How can a small helical protein grip a surface where positive charges, aromatic rings and exposed backbone lie close together? Each calls for different chemistry, and any polar group that gives up water needs a partner in return. The target here is a cytoplasmic protein from Actinomycetota, and the binder is a 92-residue minibinder that faces it with two helices.

Target sequence: MIGDDNQEGLISNPDNASSPGNLREEEVPAWVGRTLVRLGHSNFRAGFSLSARDRSYARARGKATINRHAHEMLAKRVGPAHPLKDGKQTPYRGHPVFTAQHATGTCCRGCIQRWHHIPKGRPLTDREIDRLAALVMGWIERDLMHHPA

Starting binder sequence: MTKKAKRRLKKLYAFENEVLSGLEGMKHGFLDELERKYERIGKGVISLEEFREIKAAAEGFFDSVLGKTFQAFKRAERRILEENAAEMARER

This is the structural model for those sequences.
């Protein structure tokens, strides 16, 4: 299950209660931030950044559109139990989501299993796709924030 | 961008894709085999902590190779883009 804590307020655990208010526009789950830190320790993963063209595209299309693209690309390219072209499911360039997938280890089932502990050999569930998409979007948004228009 | 630069980038990206995907495939294959050998031979002989160190070393090796290779491709891409910009400036 992806870290959904919206119902846990029943237990009055003060600081660890999950009702630390949703923050600004939309809450980025804390696990996304922690995962991005882990990924930053990999020289390969840390080496990815969006091109100027992909940044312009992401800004022009907007967050909702890029998030939809992330879901579609994950579901199509890495969602099946045995994706076609094993190891080549995700291009390295051509869309901000593709770059982000390589940066976050969501580009193939081997990477997804190793980085995110989701086993190969079965289809990704919708919740798993939502979780990976959130990570992909978190990476893109961070890259955009670090490279203002 | 000139047609020349577009063709060169297309070739560069095709080569990059083959090299990086190949290296990542080798990584996955090696790590999968390492896990299998641990289960078949190493379990009971070396500790889980010692195996994690061995695995981390292998992961670090592949990460370094992938990272250095990726940076070389980035330098090649930058050179092509710079050459294109200079050519376009001369052509107006």
């Amino acid at each position: 299950m992806i870290g959904d804590d919206n119902q846990e307020g029943l237990i009055s655990n003060p600081d660890n209660a999950s009702s630390p208010g949703n923050l600004r526009e939309e809450e980025v789950p804390a696990w996304v931030g922690r995962t991005l830190v882990r990924l930053g320790h990999s020289n390969f993963r840390a080496g990815f950044s969006l091109s100027a063209r992909d940044r312009s595209y992401a800004r022009a299309r907007g967050k909702a559109t890029i998030n939809r693209h992330a879901h579609e690309m994950l579901a199509k390219r890495v969602g099946p139990a045995h994706p076609l072209k094993d190891g080549k499911q995700t291009p390295y360039r051509g869309h901000p989501v593709f770059t982000a997938q390589h940066a976050t280890g969501t580009c193939c089932r081997g990477c997804i299993q190793r980085w995110h502990h989701i086993p190969k050999g079965r289809p990704l569930t919708d919740r798993e796709i939502d979780r990976l998409a959130a990570l992909v979007m978190g990476w893109i948004e961070r890259d955009l924030m670090h490279h203002p228009a | 961008m000139t047609k020349k630069a577009k063709r060169r980038l297309k070739k560069l990206y095709a080569f990059e894709n083959e090299v990086l995907s190949g290296l990542e495939g080798m990584k996955h294959g090696f790590l999968d085999e390492l896990e299998r050998k641990y289960e078949r031979i190493g379990k009971g002989v070396i500790s889980l902590e010692e195996f994690r160190e061995i695995k981390a070393a292998a992961e670090g090796f592949f990460d370094s190779v992938l990272g250095k290779t990726f940076q070389a491709f980035k330098r090649a891409e930058r050179r092509i883009l710079e050459e294109n910009a200079a050519e376009m400036a001369r052509e107006r």

All structures and binding effects described here are computed, and only experiments could confirm them. Each variant is built on and compared with the incumbent, the best design so far.

## Position 59

What does Glu59→Arg do in the binder's second helix? It is predicted to weaken binding greatly. Glutamate forms a salt bridge with target Arg114, whereas arginine puts a like charge beside it. Repulsion probably explains why the binder shifts, losing its salt bridge to target Arg45 as well.

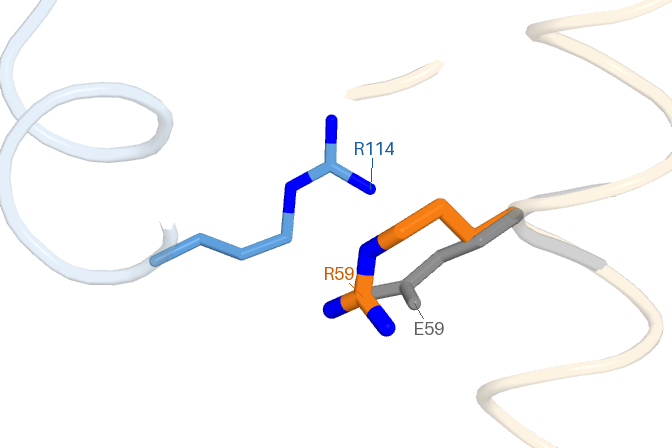
Glu59→Arg beside target Arg114, with the old binder overlaid on the new pose, the old side chain gray, the new orange and the target blue. These views use one predicted model apiece and draw its polar contacts as dashes; the description keeps to bonds found in a majority of the models.

## Positions 21, 59 and 63

How does Ser21→Ala + Glu59→Gln + Asp63→Ala fare? Predicted binding falls sharply, and the binder cannot be placed reliably. In the incumbent, Ser21 touches target Lys88, Glu59 pairs with target Arg114, and Asp63 hydrogen-bonds to target Ser42 and the backbone of Asn43 and Phe44. Any of these substitutions could contribute.

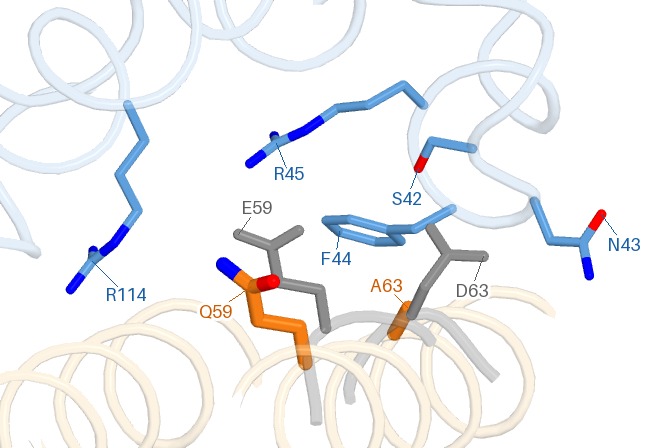
Asp63→Ala + Glu59→Gln with target Ser42, Asn43, Phe44 and Arg114.

## Position 24

What follows from Glu24→Ala in the first helix? Binding is expected to weaken greatly. Glutamate makes a salt bridge with target Arg45 and a hydrogen bond to Tyr92, while alanine only grazes target Gly87. Losing those polar links likely matters, and binder Phe70 also slips off target Phe44 and Gly47.

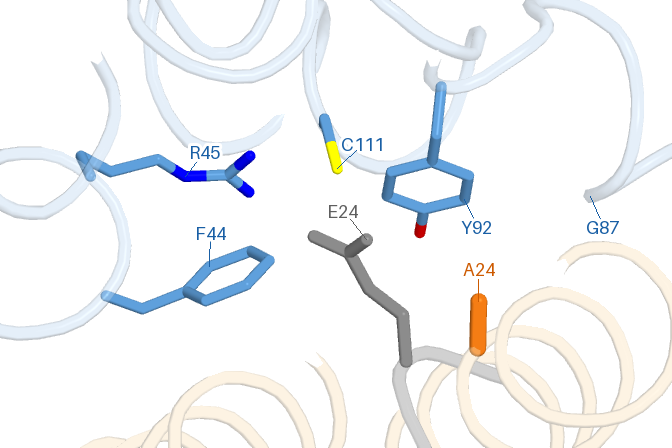
Glu24→Ala with target Arg45, Gly87 and Tyr92.

## Positions 21, 28 and 70

Where does Ser21→Asn + His28→Asn + Phe70→Gln lead? Predicted binding is about the same, so the incumbent stays. Asn21 adds target Tyr92 to the Lys88 contact. Asn28 trades packing against target Cys108, Gly110 and Cys111 for a hydrogen bond to Arg114. Gln70 loses target Phe48 but hydrogen-bonds to the Phe44 backbone. New polar contacts may offset lost packing.

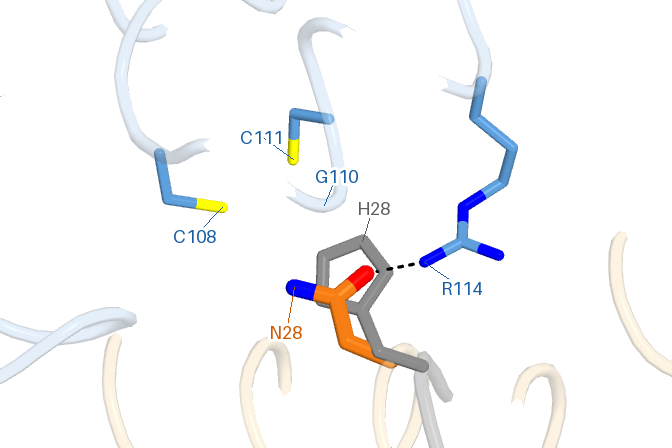
His28→Asn with target Cys108, Gly110, Cys111 and Arg114.

## Position 63

What happens with Asp63→Arg? This second-helix substitution is predicted to weaken binding severely, leaving no dependable model of the complex. Aspartate meets the backbone of target Asn43 and Phe44 where a helix begins. Such sites typically welcome a small negative group, so a long positive one is probably a poor match.

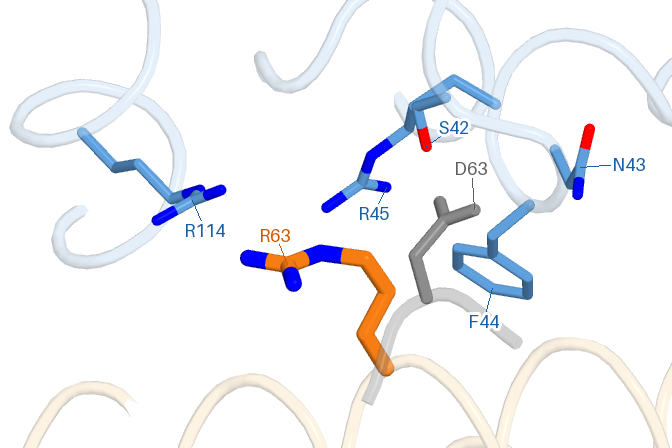
Asp63→Arg with target Ser42, Asn43 and Phe44.

## Position 20

How does the first helix take Leu20→Phe? Modelled binding becomes much weaker. Leucine rests against target Tyr92, and a larger, rigid ring may not fit there, although the variant's placement is too uncertain to show a cause.

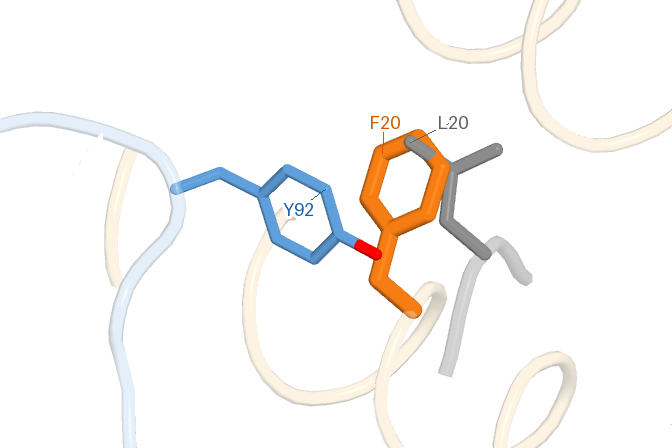
Leu20→Phe beside target Tyr92.

## Positions 17, 24 and 67

What comes of Asn17→Ala + Glu24→Gln + Gly67→His? The combination is predicted to strengthen binding greatly and becomes the incumbent. Where glycine scarcely reaches target Phe44, His67 in the second helix lies against Asn43 and Phe44 and hydrogen-bonds to the Asn43 backbone. Position 17 still only brushes target Tyr92, and Gln24 gives up glutamate's salt bridge and hydrogen bond. Histidine filling a gap is plausible, but this variant cannot separate the three effects.

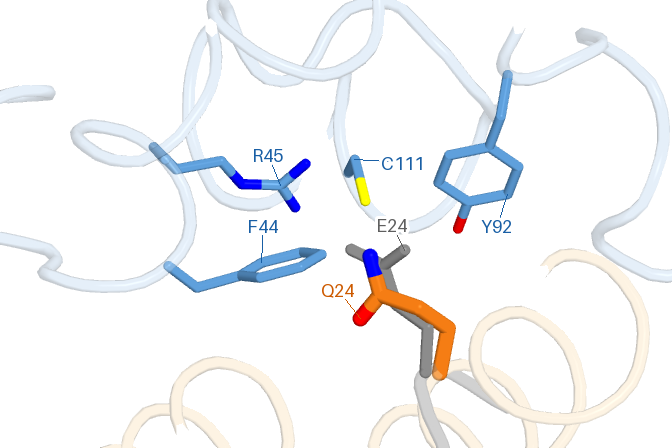
Glu24→Gln with target Phe44, Arg45, Tyr92 and Cys111.

## Positions 18, 20 and 70

What about Glu18→Lys + Leu20→Phe + Phe70→Thr? A large loss of binding is predicted. Lys18 forfeits the salt bridge to target Lys88, while Phe20 keeps contact with target Tyr92. Thr70 leaves target Phe44, Gly47 and Phe48 for a hydrogen bond to Tyr92. The binder shifts, and no single substitution can be blamed.

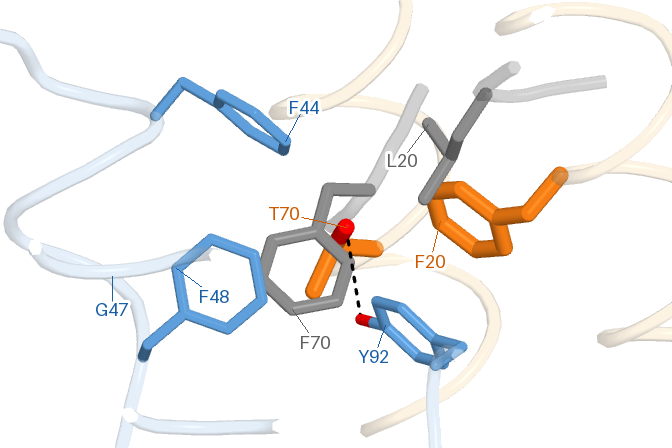
Phe70→Thr + Leu20→Phe with target Phe44, Gly47, Phe48 and Tyr92.

## Positions 20, 63 and 66

How does Leu20→His + Asp63→Ser + Leu66→Phe compare? Computed binding is far weaker, with no trustworthy arrangement of the partners. The two leucines normally cover target Tyr92 and Phe44, and aspartate bonds to target Ser42 and Asn43. Both packing and hydrogen bonding may suffer.

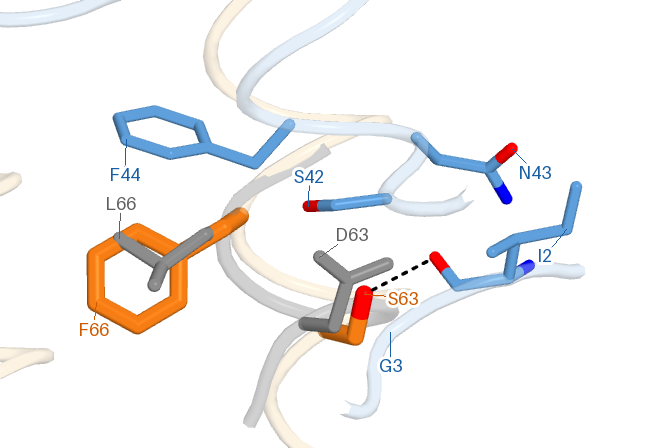
Asp63→Ser + Leu66→Phe with target Ser42, Asn43 and Phe44.

## Positions 13, 17 and 59

What is the effect of Tyr13→Arg + Ala17→Ile + Glu59→Asp? Predicted binding hardly moves, and none is kept. Arg13 still touches target Arg93 but brings a like charge, Ile17 gains packing against target Lys88 and Tyr92, and the shorter Asp59 retains the bridge to target Arg114. Gains and costs may cancel.

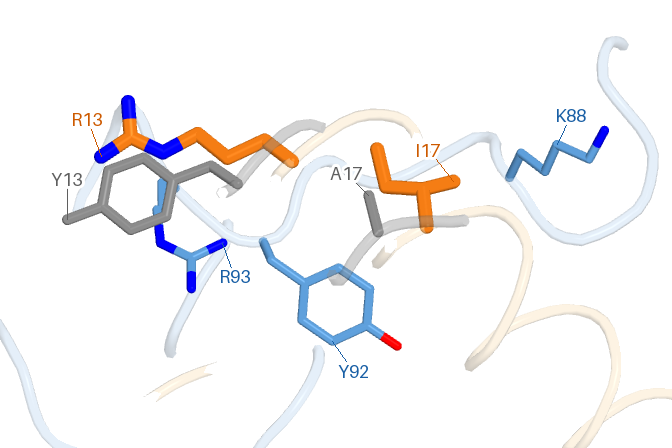
Ala17→Ile + Tyr13→Arg with target Lys88, Tyr92 and Arg93.

## Position 24

What does Gln24→Lys bring? It is predicted to weaken binding. Glutamine makes only glancing contacts, whereas lysine hydrogen-bonds to target Tyr92 but sits near the positive Arg45. Repulsion appears to outweigh the added bond.

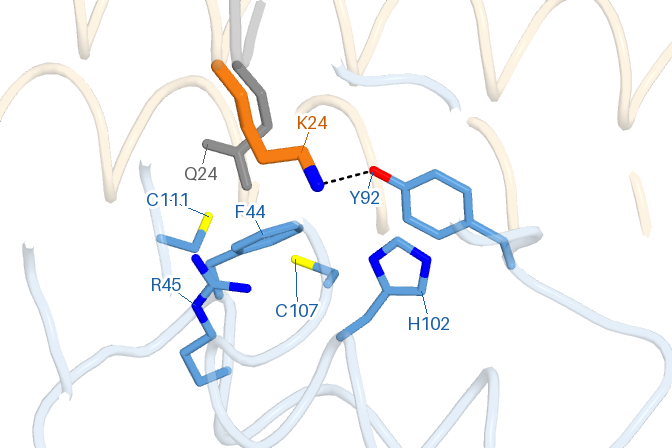
Gln24→Lys with target Phe44, Arg45 and Tyr92.

## Positions 17, 20 and 59

Where does Ala17→Ile + Leu20→Val + Glu59→Phe leave the design? Modelled binding stays level, and the incumbent remains. Ile17 again meets target Lys88 and Tyr92, and Val20 touches target Phe44 as well as Tyr92. Phe59 exchanges the bridge to target Arg114 for contact with Trp115, suggesting that this bridge is dispensable, at least in this combination.

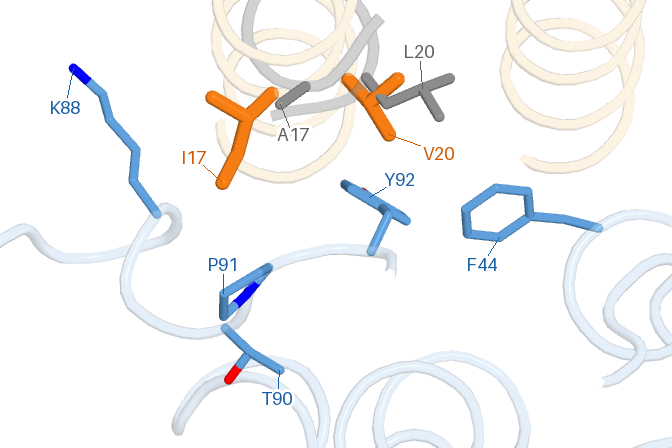
Ala17→Ile + Leu20→Val with target Phe44, Lys88 and Tyr92.

## Position 63

How does Asp63→Leu turn out? Expected binding drops steeply. Leucine resembles aspartate in shape, but its side chain cannot hydrogen-bond to target Ser42 or the Asn43 backbone, and it merely skims Ser42 and Phe44. Shape alone seems insufficient here.

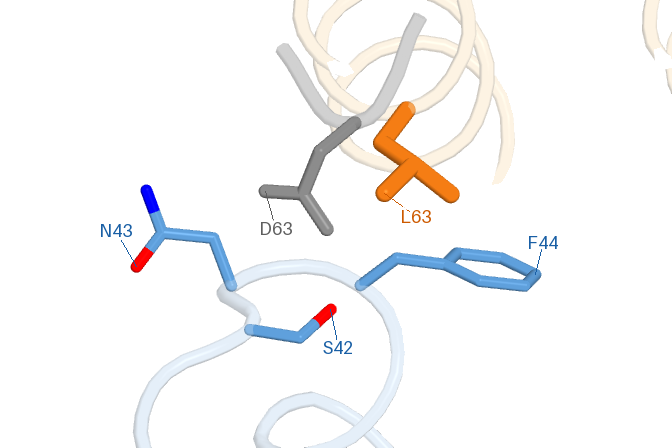
Asp63→Leu with target Ser42, Asn43 and Phe44.

## Position 70

What results from Phe70→Met in the second helix? Binding is predicted to be essentially unchanged, so phenylalanine stays. Both side chains cover target Phe44, Gly47 and Phe48, which suggests that this patch does not require an aromatic partner.

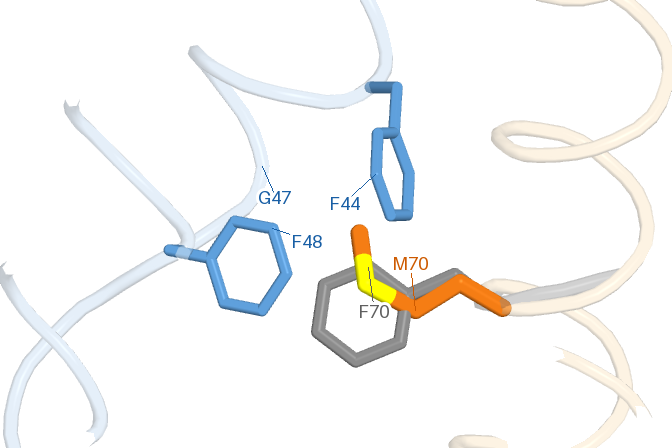
Phe70→Met with target Phe44, Gly47 and Phe48.

## Position 24

What does Gln24→Glu do? It is predicted to strengthen binding, and this variant becomes the incumbent, retaining Ala17 and His67. Glutamine's faint contacts give way to a restored salt bridge with target Arg45, and binder Leu20 gains contact with target Phe44. Since glutamine and glutamate are nearly the same size, charge is the likely reason.

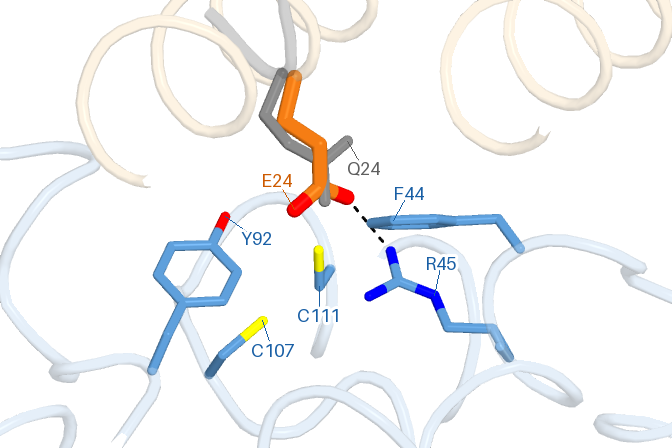
Gln24→Glu with target Phe44, Arg45 and Tyr92.

## Position 63

How does the interface respond to Asp63→Thr? Much weaker binding is predicted. Although threonine has a hydroxyl, it reproduces none of aspartate's hydrogen bonds and only grazes target Ser42, Asn43 and Phe44. The carboxylate's charge and geometry probably both count.

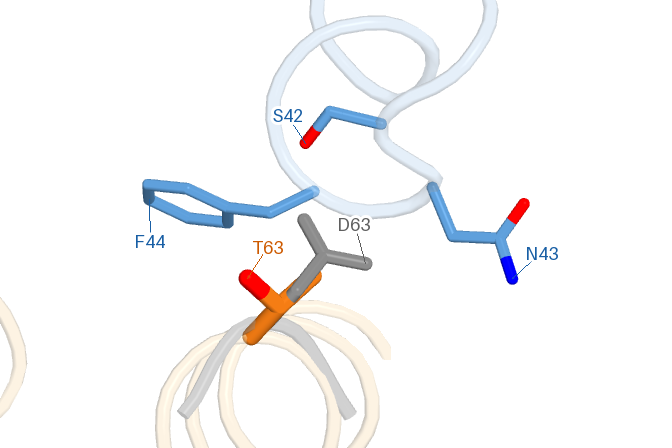
Asp63→Thr with target Ser42, Asn43 and Phe44.

## Position 16

What follows from Glu16→Trp in the first helix? Computed binding is comparable, and the substitution is not carried forward. A salt bridge with target Arg93 is replaced by packing against Tyr92, apparently an even trade.

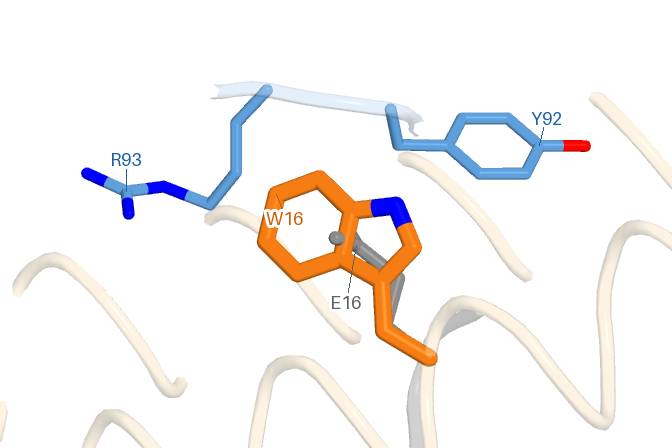
Glu16→Trp with target Tyr92 and Arg93.

## What the target wants

The best design overall carries Asn17→Ala + Gly67→His and is predicted to bind far more strongly than the start. Its sequence is: MTKKAKRRLKKLYAFEAEVLSGLEGMKHGFLDELERKYERIGKGVISLEEFREIKAAAEGFFDSVLHKTFQAFKRAERRILEENAAEMARER

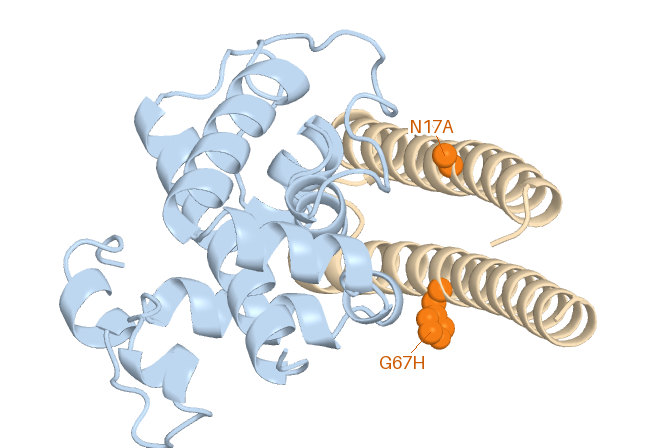
The final complex, with the target pale blue, the binder pale orange and the side chains from Asn17→Ala + Gly67→His as orange spheres.

The predictions favor two acidic anchors on the binder: Asp63 against target Ser42 and the Asn43 backbone, and Glu24 opposite target Arg45. They also favor Ala17 by target Tyr92 together with His67 against target Asn43 and Phe44, though the share of each is unresolved.

Around these, binder Leu20, Leu66 and Phe70 supply nonpolar cover for the target's aromatic rings. Methionine serves about equally at binder position 70, as does tryptophan at 16, while positions 13, 21, 28 and 59 accept some changes in combination.

The predictions argue against arginine, leucine or threonine at binder position 63, alanine at 24 and phenylalanine at 20. They also disfavor positive side chains at 24 and 59, where the binder faces the target's Arg45 and Arg114.